# Editing a nanobody against a colicin/pyocin immunity protein

The target, an immunity protein from Actinomycetes: MIESELRARCLELVHMIRSGAGSEEEGDRYFEELQRIKPNPNWADIMFYRFPDLSDEEVVEEGLAYRPMAL

The starting nanobody: QVQLVETGGGLVQAGGSLRLSCVASGGTISSLAMGWFRQAPGKERDFVAGISPGGTSTYYQDSVKGRFTISRDNAKNTVYLQMNSLKPEDTAVYYCKATWFLRSPGGRFLYVWGRGTLVTVSS

The binder's CDR3 meets a hydrophobic patch on the target (Ile17, Phe31, Ala44, Phe48) and the acidic Glu24 and Asp45. CDR2 lies along target Asp53 to Asp56, while several parts of the binder touch target Arg18 to Gly22. Numbering is sequential along each chain, not an antibody scheme.

All structures and binding effects here are computed, not measured. Each mutant is built from, and compared with, the parent sequence, meaning the best design so far. Edits are always in the binder.

## Mutant 1

Q: What do tryptophan in place of Tyr59 and phenylalanine in place of Tyr111 do to predicted binding?

A: They impair it severely, and no reliable complex emerges. In the parent, Tyr59 rests against target His15, Arg18 and Ser19 and hydrogen-bonds to target Asp56, while Tyr111 bonds to the target's Glu24 backbone. Both edits remove a hydroxyl, and either could be responsible.

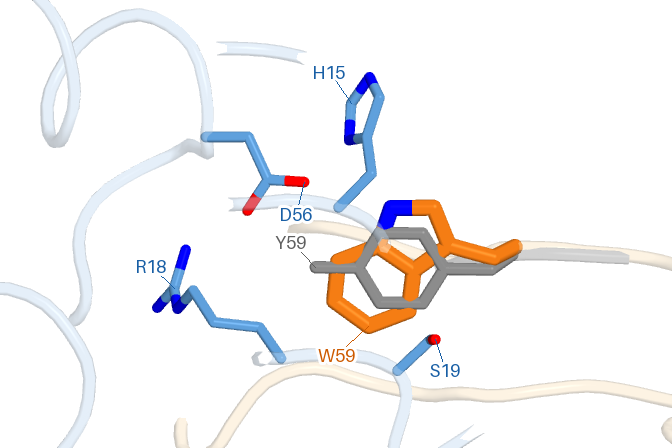
Tryptophan in place of Tyr59, overlaid on the parent's pose, with the old side chain gray, the new one orange and target His15, Arg18, Ser19 and Asp56 blue. In every panel, a dashed line is a polar contact in that particular model; some don't hold up in repeat predictions, and the text doesn't count them.

## Mutant 2

Q: True or false: proline in place of Gly50, with aspartate in place of Ser52, would boost predicted affinity.

A: False; it drops sharply, leaving no trustworthy pose. Gly50 only grazes target Ser19, and Ser52 hydrogen-bonds to target Asp53. Aspartate may repel that carboxylate, and proline may distort the binder's backbone.

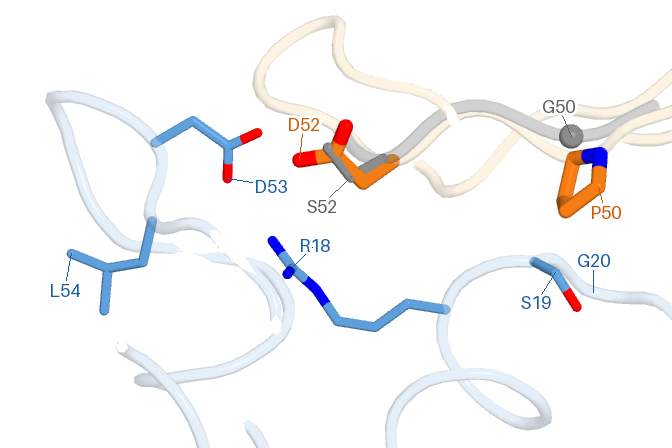
Proline at 50 and aspartate at 52, overlaid on the parent's pose near target Ser19 and Asp53.

## Mutant 3

Q: Quick check on serine in place of Ala33: gain, loss, or wash?

A: A predicted gain. This CDR1 position still lies against target Arg18 and now also hydrogen-bonds to its backbone. The hydroxyl probably helps by adding a polar partner with little extra bulk. Ser33 joins the parent sequence.

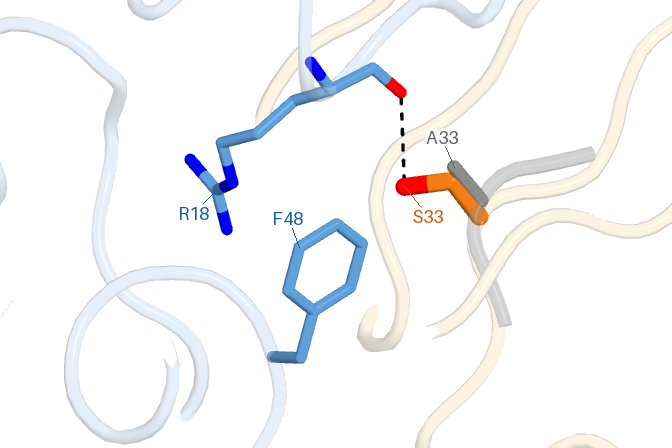
Serine in place of Ala33, with target Arg18 and Phe48.

## Mutant 4

Q: How do tyrosine in place of Ser52 and leucine in place of Tyr111 affect modelled binding?

A: They weaken it greatly, and the binder's placement becomes uncertain. A ring may not fit where Ser52 bonds to target Asp53, and leucine offers no polar group to target Glu24, which Tyr111 touches.

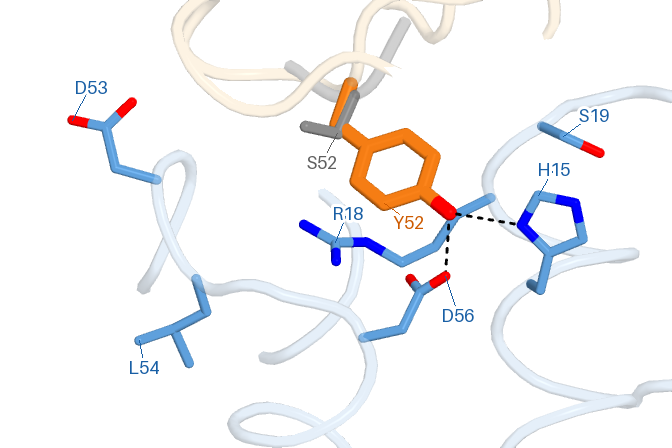
Tyrosine in place of Ser52, with target Arg18, Asp53 and Asp56.

## Mutant 5

Q: True or false: glycine in place of Lys97 would raise predicted affinity.

A: False; it falls steeply, with no dependable pose. Lys97, in CDR3, hydrogen-bonds to the backbone of target Gly20 and Gly22. Glycine cannot reach that loop and may also loosen CDR3. This lone edit suggests the lysine is an anchor.

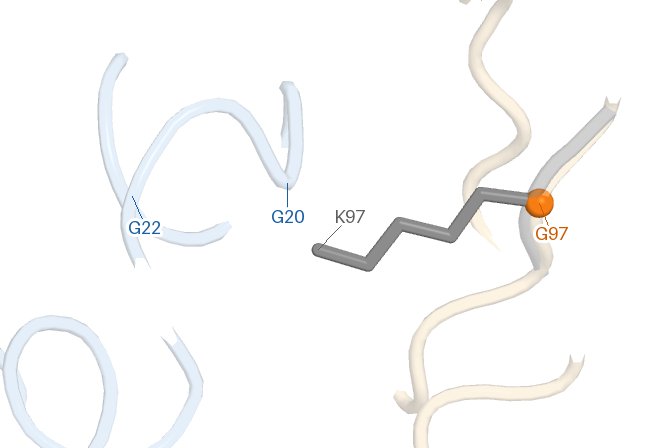
Glycine in place of Lys97, overlaid on the parent's pose beside target Gly20 and Gly22.

## Mutant 6

Q: Asparagine in place of Ser52 and threonine in place of Tyr111: gain, loss, or wash?

A: A predicted loss. Asn52 keeps the bond to target Asp53 and touches target Arg18, and Thr111 forms hydrogen bonds with target Glu24. However, binder Thr56 loses contact with target Leu54 and Ser55, and binder Ser57 loses its bond to target Asp56. The larger residue at 52 may be nudging CDR2 away.

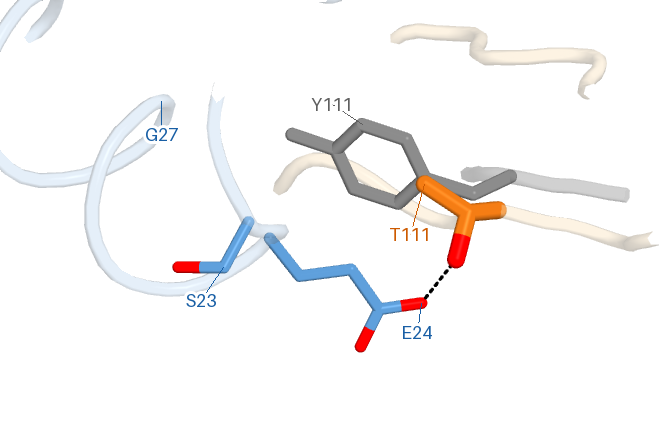
Threonine in place of Tyr111, with target Ser23, Glu24 and Gly27.

## Mutant 7

Q: Explain what glutamate in place of Ser52 and serine in place of Phe109 do to predicted binding.

A: They impair it badly, and no convincing complex forms. Glutamate would put negative charge beside Ser52's partner, target Asp53. Serine removes the ring that covers target Ile17, Phe31 and Phe48. Either change might be enough.

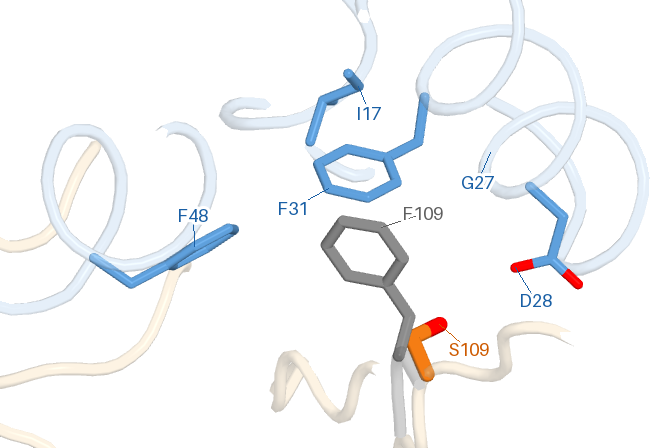
Serine in place of Phe109, overlaid on the parent's pose near target Ile17, Phe31 and Phe48.

## Mutant 8

Q: True or false: valine in place of Thr99, with arginine in place of Tyr111, would boost computed affinity.

A: True, it goes up. Arg111 keeps tyrosine's contact with target Glu24, bonds to its backbone and forms a salt bridge with target Asp28. Position 99 touches the target only lightly either way, and binder Lys97 loses its bond to target Gly22. Charge pairing is a plausible cause, though valine may contribute. Both edits carry forward.

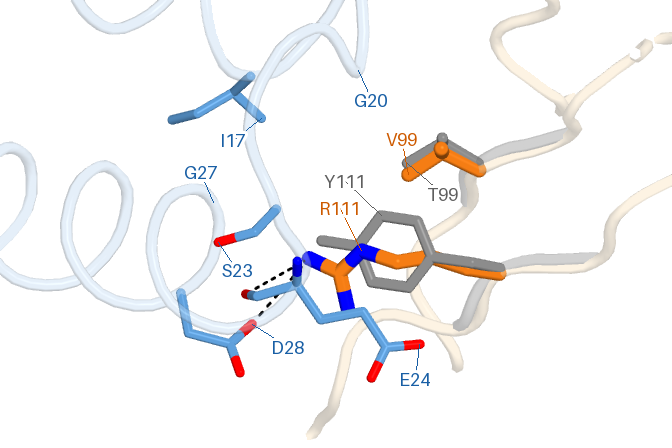
Valine at 99 and arginine at 111, with target Gly20, Glu24 and Asp28.

## Mutant 9

Q: Glutamate in place of Gly54 and leucine in place of Phe101: gain, loss, or wash?

A: A large predicted loss, without a reliable pose. The Gly54 backbone bonds to target Asp53, so glutamate may strain the turn or repel that acid. Leucine replaces a ring lying on target Phe31, Ala44 and Phe48. This mutant cannot separate the two effects.

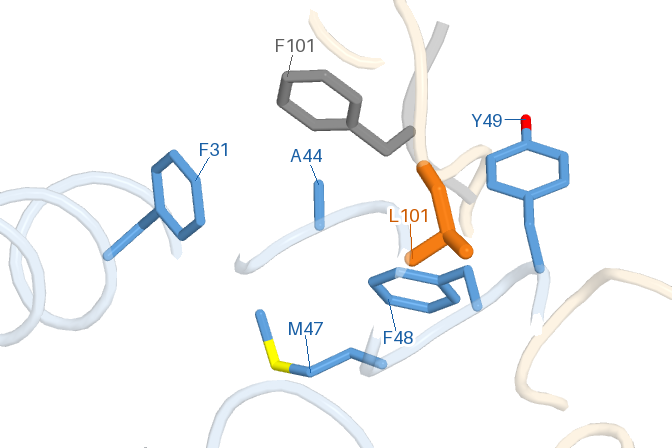
Leucine in place of Phe101, overlaid on the parent's pose near target Phe31, Ala44 and Phe48.

## Mutant 10

Q: What happens to predicted binding with methionine in place of Pro53 and asparagine in place of Gly55?

A: It suffers heavily, and the pose is in doubt. Pro53 sits against target Phe48, and the Gly55 backbone bonds to target Asp53. Proline's rigidity and glycine's freedom may both help shape this CDR2 turn.

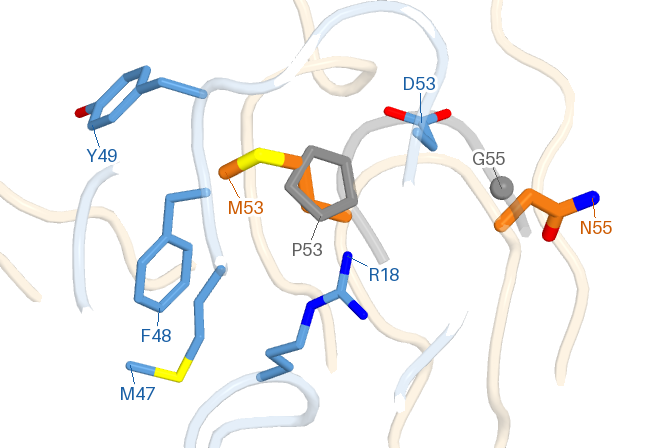
Methionine at 53 and asparagine at 55, with target Phe48 and Asp53.

## Mutant 11

Q: True or false: tryptophan in place of Gly50 would boost predicted affinity.

A: False; it goes far down. Where glycine hardly reaches the target, tryptophan presses on target Arg18 and Ser19 and bonds to the Arg18 backbone. But binder Thr56 parts from target Leu54 and Ser55, and binder Ser57 loses its bond to the target's Asp56 backbone. The ring seems to gain its contacts by displacing the rest of CDR2.

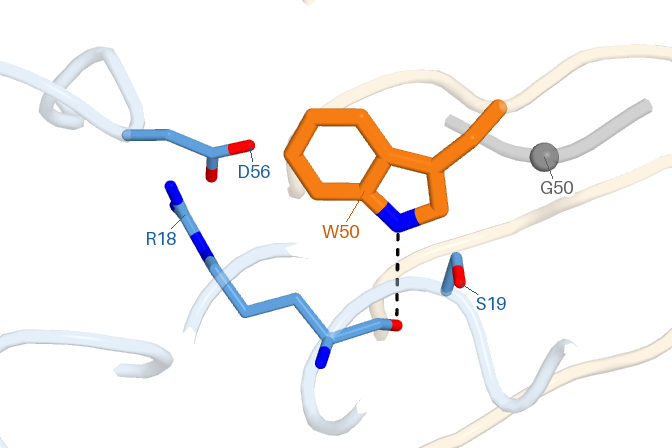
Tryptophan in place of Gly50, with target Arg18, Ser19 and Asp56.

## Mutant 12

Q: Histidine in place of Gly55 and lysine in place of Thr56: gain, loss, or wash?

A: A predicted loss. Lys56 gains a salt bridge with target Glu58 but lacks threonine's bond to the target's Asp53 backbone. His55 only brushes target Asp53, giving up glycine's backbone bond. The new charge pair apparently cannot offset a poorer fit around that aspartate.

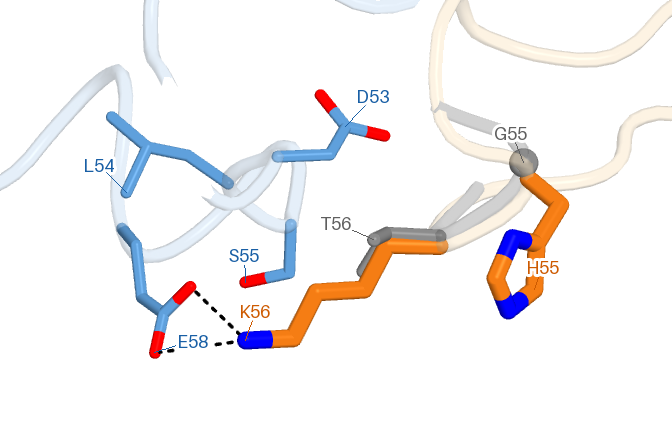
Histidine at 55 and lysine at 56, with target Asp53 and Glu58.

## Mutant 13

Q: Explain what tyrosine in place of Phe101 and serine in place of Arg111 do to modelled binding.

A: They enhance it. Tyr101 keeps phenylalanine's contacts with target Phe31, Ala44, Phe48 and Tyr49. Ser111 gives up the salt bridge to target Asp28 but hydrogen-bonds to target Glu24 through both side chain and backbone. Binder Lys97 regains target Gly22, and binder Phe109 now touches target Gly27 and bonds through its backbone to target Asp28. CDR3 may be settling closer, though neither edit can be credited alone. Both are kept.

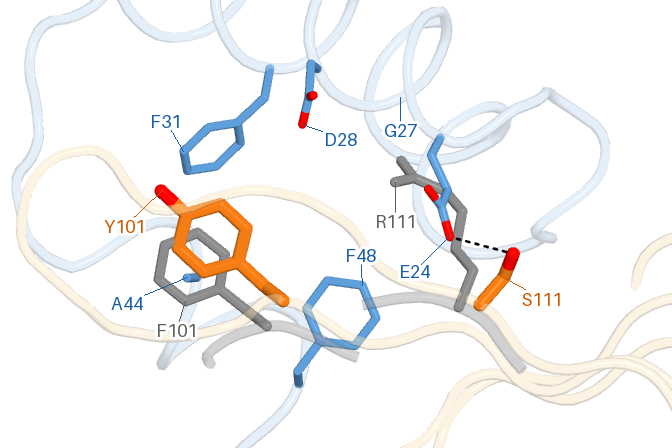
Tyrosine at 101 and serine at 111, with target Glu24, Asp28, Phe31 and Phe48.

## Mutant 14

Q: True or false: alanine in place of Thr56, with serine in place of Leu102, would increase predicted affinity.

A: True, it rises, although the contacts do not explain why. Ala56 keeps its backbone bond to target Asp53 and still touches target Leu54, but loses threonine's other bonds and its contact with target Ser55. Position 102 has no lasting target contact before or after, and binder Tyr101 loses its backbone bond to target Tyr49. Both edits enter the parent sequence.

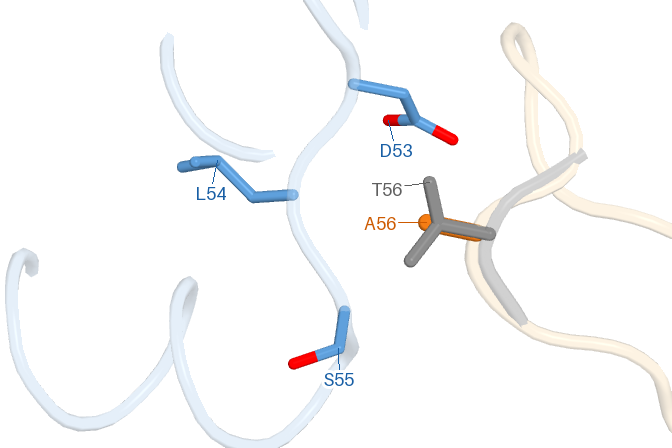
Alanine in place of Thr56, with target Asp53, Leu54 and Ser55.

## Mutant 15

Q: Asparagine in place of Ser31 and glutamate in place of Pro53: gain, loss, or wash?

A: A large predicted loss. Asn31, in CDR1, touches target Tyr49 as serine does. Glu53 keeps proline's contact with target Phe48 and adds a salt bridge to target Arg18, while binder Tyr101 regains its bond to target Tyr49. These contacts do not account for the drop. As in mutant 10, losing proline's rigidity may be costly.

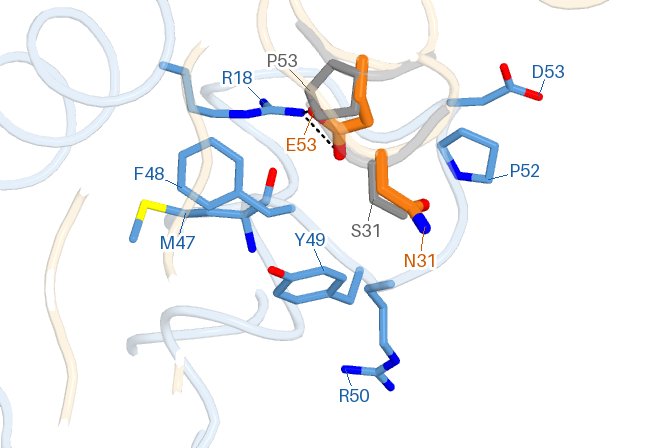
Asparagine at 31 and glutamate at 53, with target Arg18, Phe48 and Tyr49.

## Mutant 16

Q: How do asparagine in place of Ser52 and asparagine in place of Tyr101 change predicted binding?

A: They reduce it drastically, leaving no credible pose. Asn52 keeps serine's bond to target Asp53 in mutant 6, which is modelled as a milder loss. The extra damage may come from setting a small polar amide against target Phe31, Ala44 and Phe48.

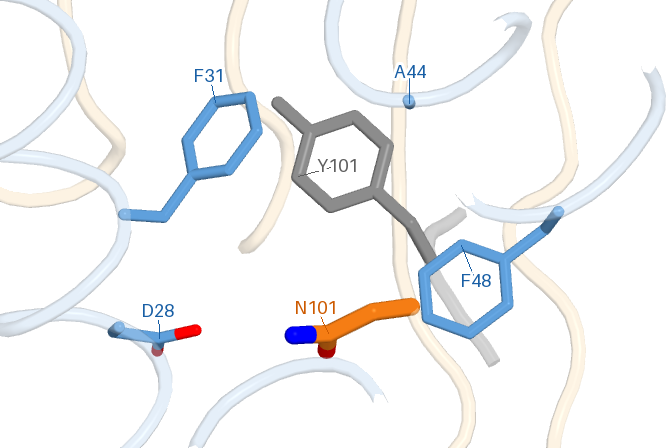
Asparagine in place of Tyr101, with target Phe31, Ala44 and Phe48.

## Mutant 17

Q: True or false: leucine in place of Tyr101 would boost predicted affinity.

A: False; it stays about level, so the parent keeps tyrosine. Leucine covers the same target Phe31, Ala44 and Phe48 and restores the backbone bond to target Tyr49. Binder Trp100 now meets target Phe48, while binder Phe109 shifts from target Phe31 and Phe48 toward target Ser23 and Glu24. Hydrophobic bulk seems sufficient at 101, which casts suspicion on Glu54 in mutant 9, although that parent differs.

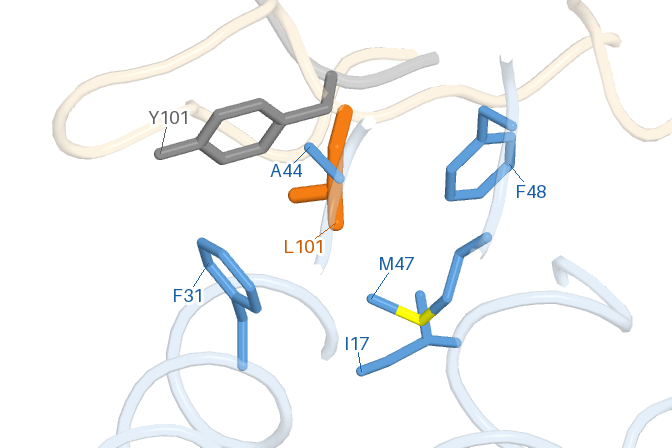
Leucine in place of Tyr101, with target Phe31, Ala44 and Phe48.

## Mutant 18

Q: Phenylalanine in place of Tyr59 and phenylalanine in place of Leu110: gain, loss, or wash?

A: A large predicted loss. Phe59 still lies on target Arg18, Ser19 and Asp56 and also touches target His15, but the hydrogen bond to target Asp56 is gone. Position 110 only skims target Glu24 either way. The missing hydroxyl is the likelier cause, consistent with mutant 1, though neither mutant isolates it.

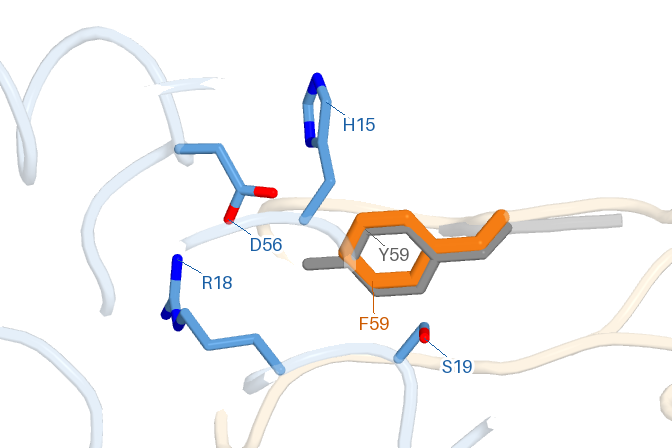
Phenylalanine in place of Tyr59, with target His15, Arg18, Ser19 and Asp56.

## What this target wants from a binder

The best design is mutant 14: QVQLVETGGGLVQAGGSLRLSCVASGGTISSLSMGWFRQAPGKERDFVAGISPGGASTYYQDSVKGRFTISRDNAKNTVYLQMNSLKPEDTAVYYCKAVWYSRSPGGRFLSVWGRGTLVTVSS

It carries Ser33, Ala56, Val99, Tyr101, Ser102 and Ser111. It is predicted to bind far better than the starting nanobody, through a confidently modelled interface.

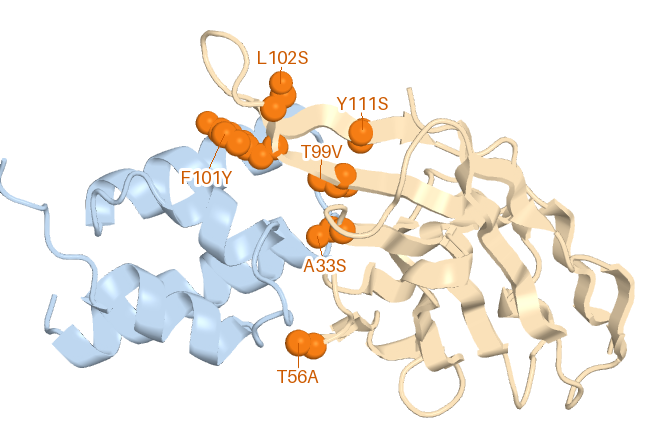
The final complex, with the target pale blue, the binder pale orange and side chains that differ from the start as orange spheres.

In CDR3, the predictions favor hydrophobic cover for target Phe31 and Phe48, from Phe109 and a tyrosine or leucine at 101. They also favor Lys97 reaching the backbone of target Gly20 and Gly22. Position 111 appears to suit a polar partner for target Glu24, with serine and arginine each part of a predicted gain.

In CDR1, a small hydroxyl at 33 suits the target's Arg18 backbone. CDR2 is modelled best when compact around target Asp53, with Gly50, Ser52, Pro53, Gly54, Gly55 and Ala56, while Ser57 and Tyr59 hydrogen-bond to target Asp56. Binder Phe37 and Phe47 on target Ala21, and binder Arg103 paired with target Asp45, also contribute contacts but are untested.

The predictions argue against bulk at binder position 50 and against removing Lys97. Less certainly, because those edits come in pairs, they disfavor larger or acidic residues in the CDR2 turn, losing the Tyr59 hydroxyl, and small polar residues at 101 or 109. A new salt bridge or hydrogen bond is no guarantee of a predicted gain, especially when neighboring contacts are lost.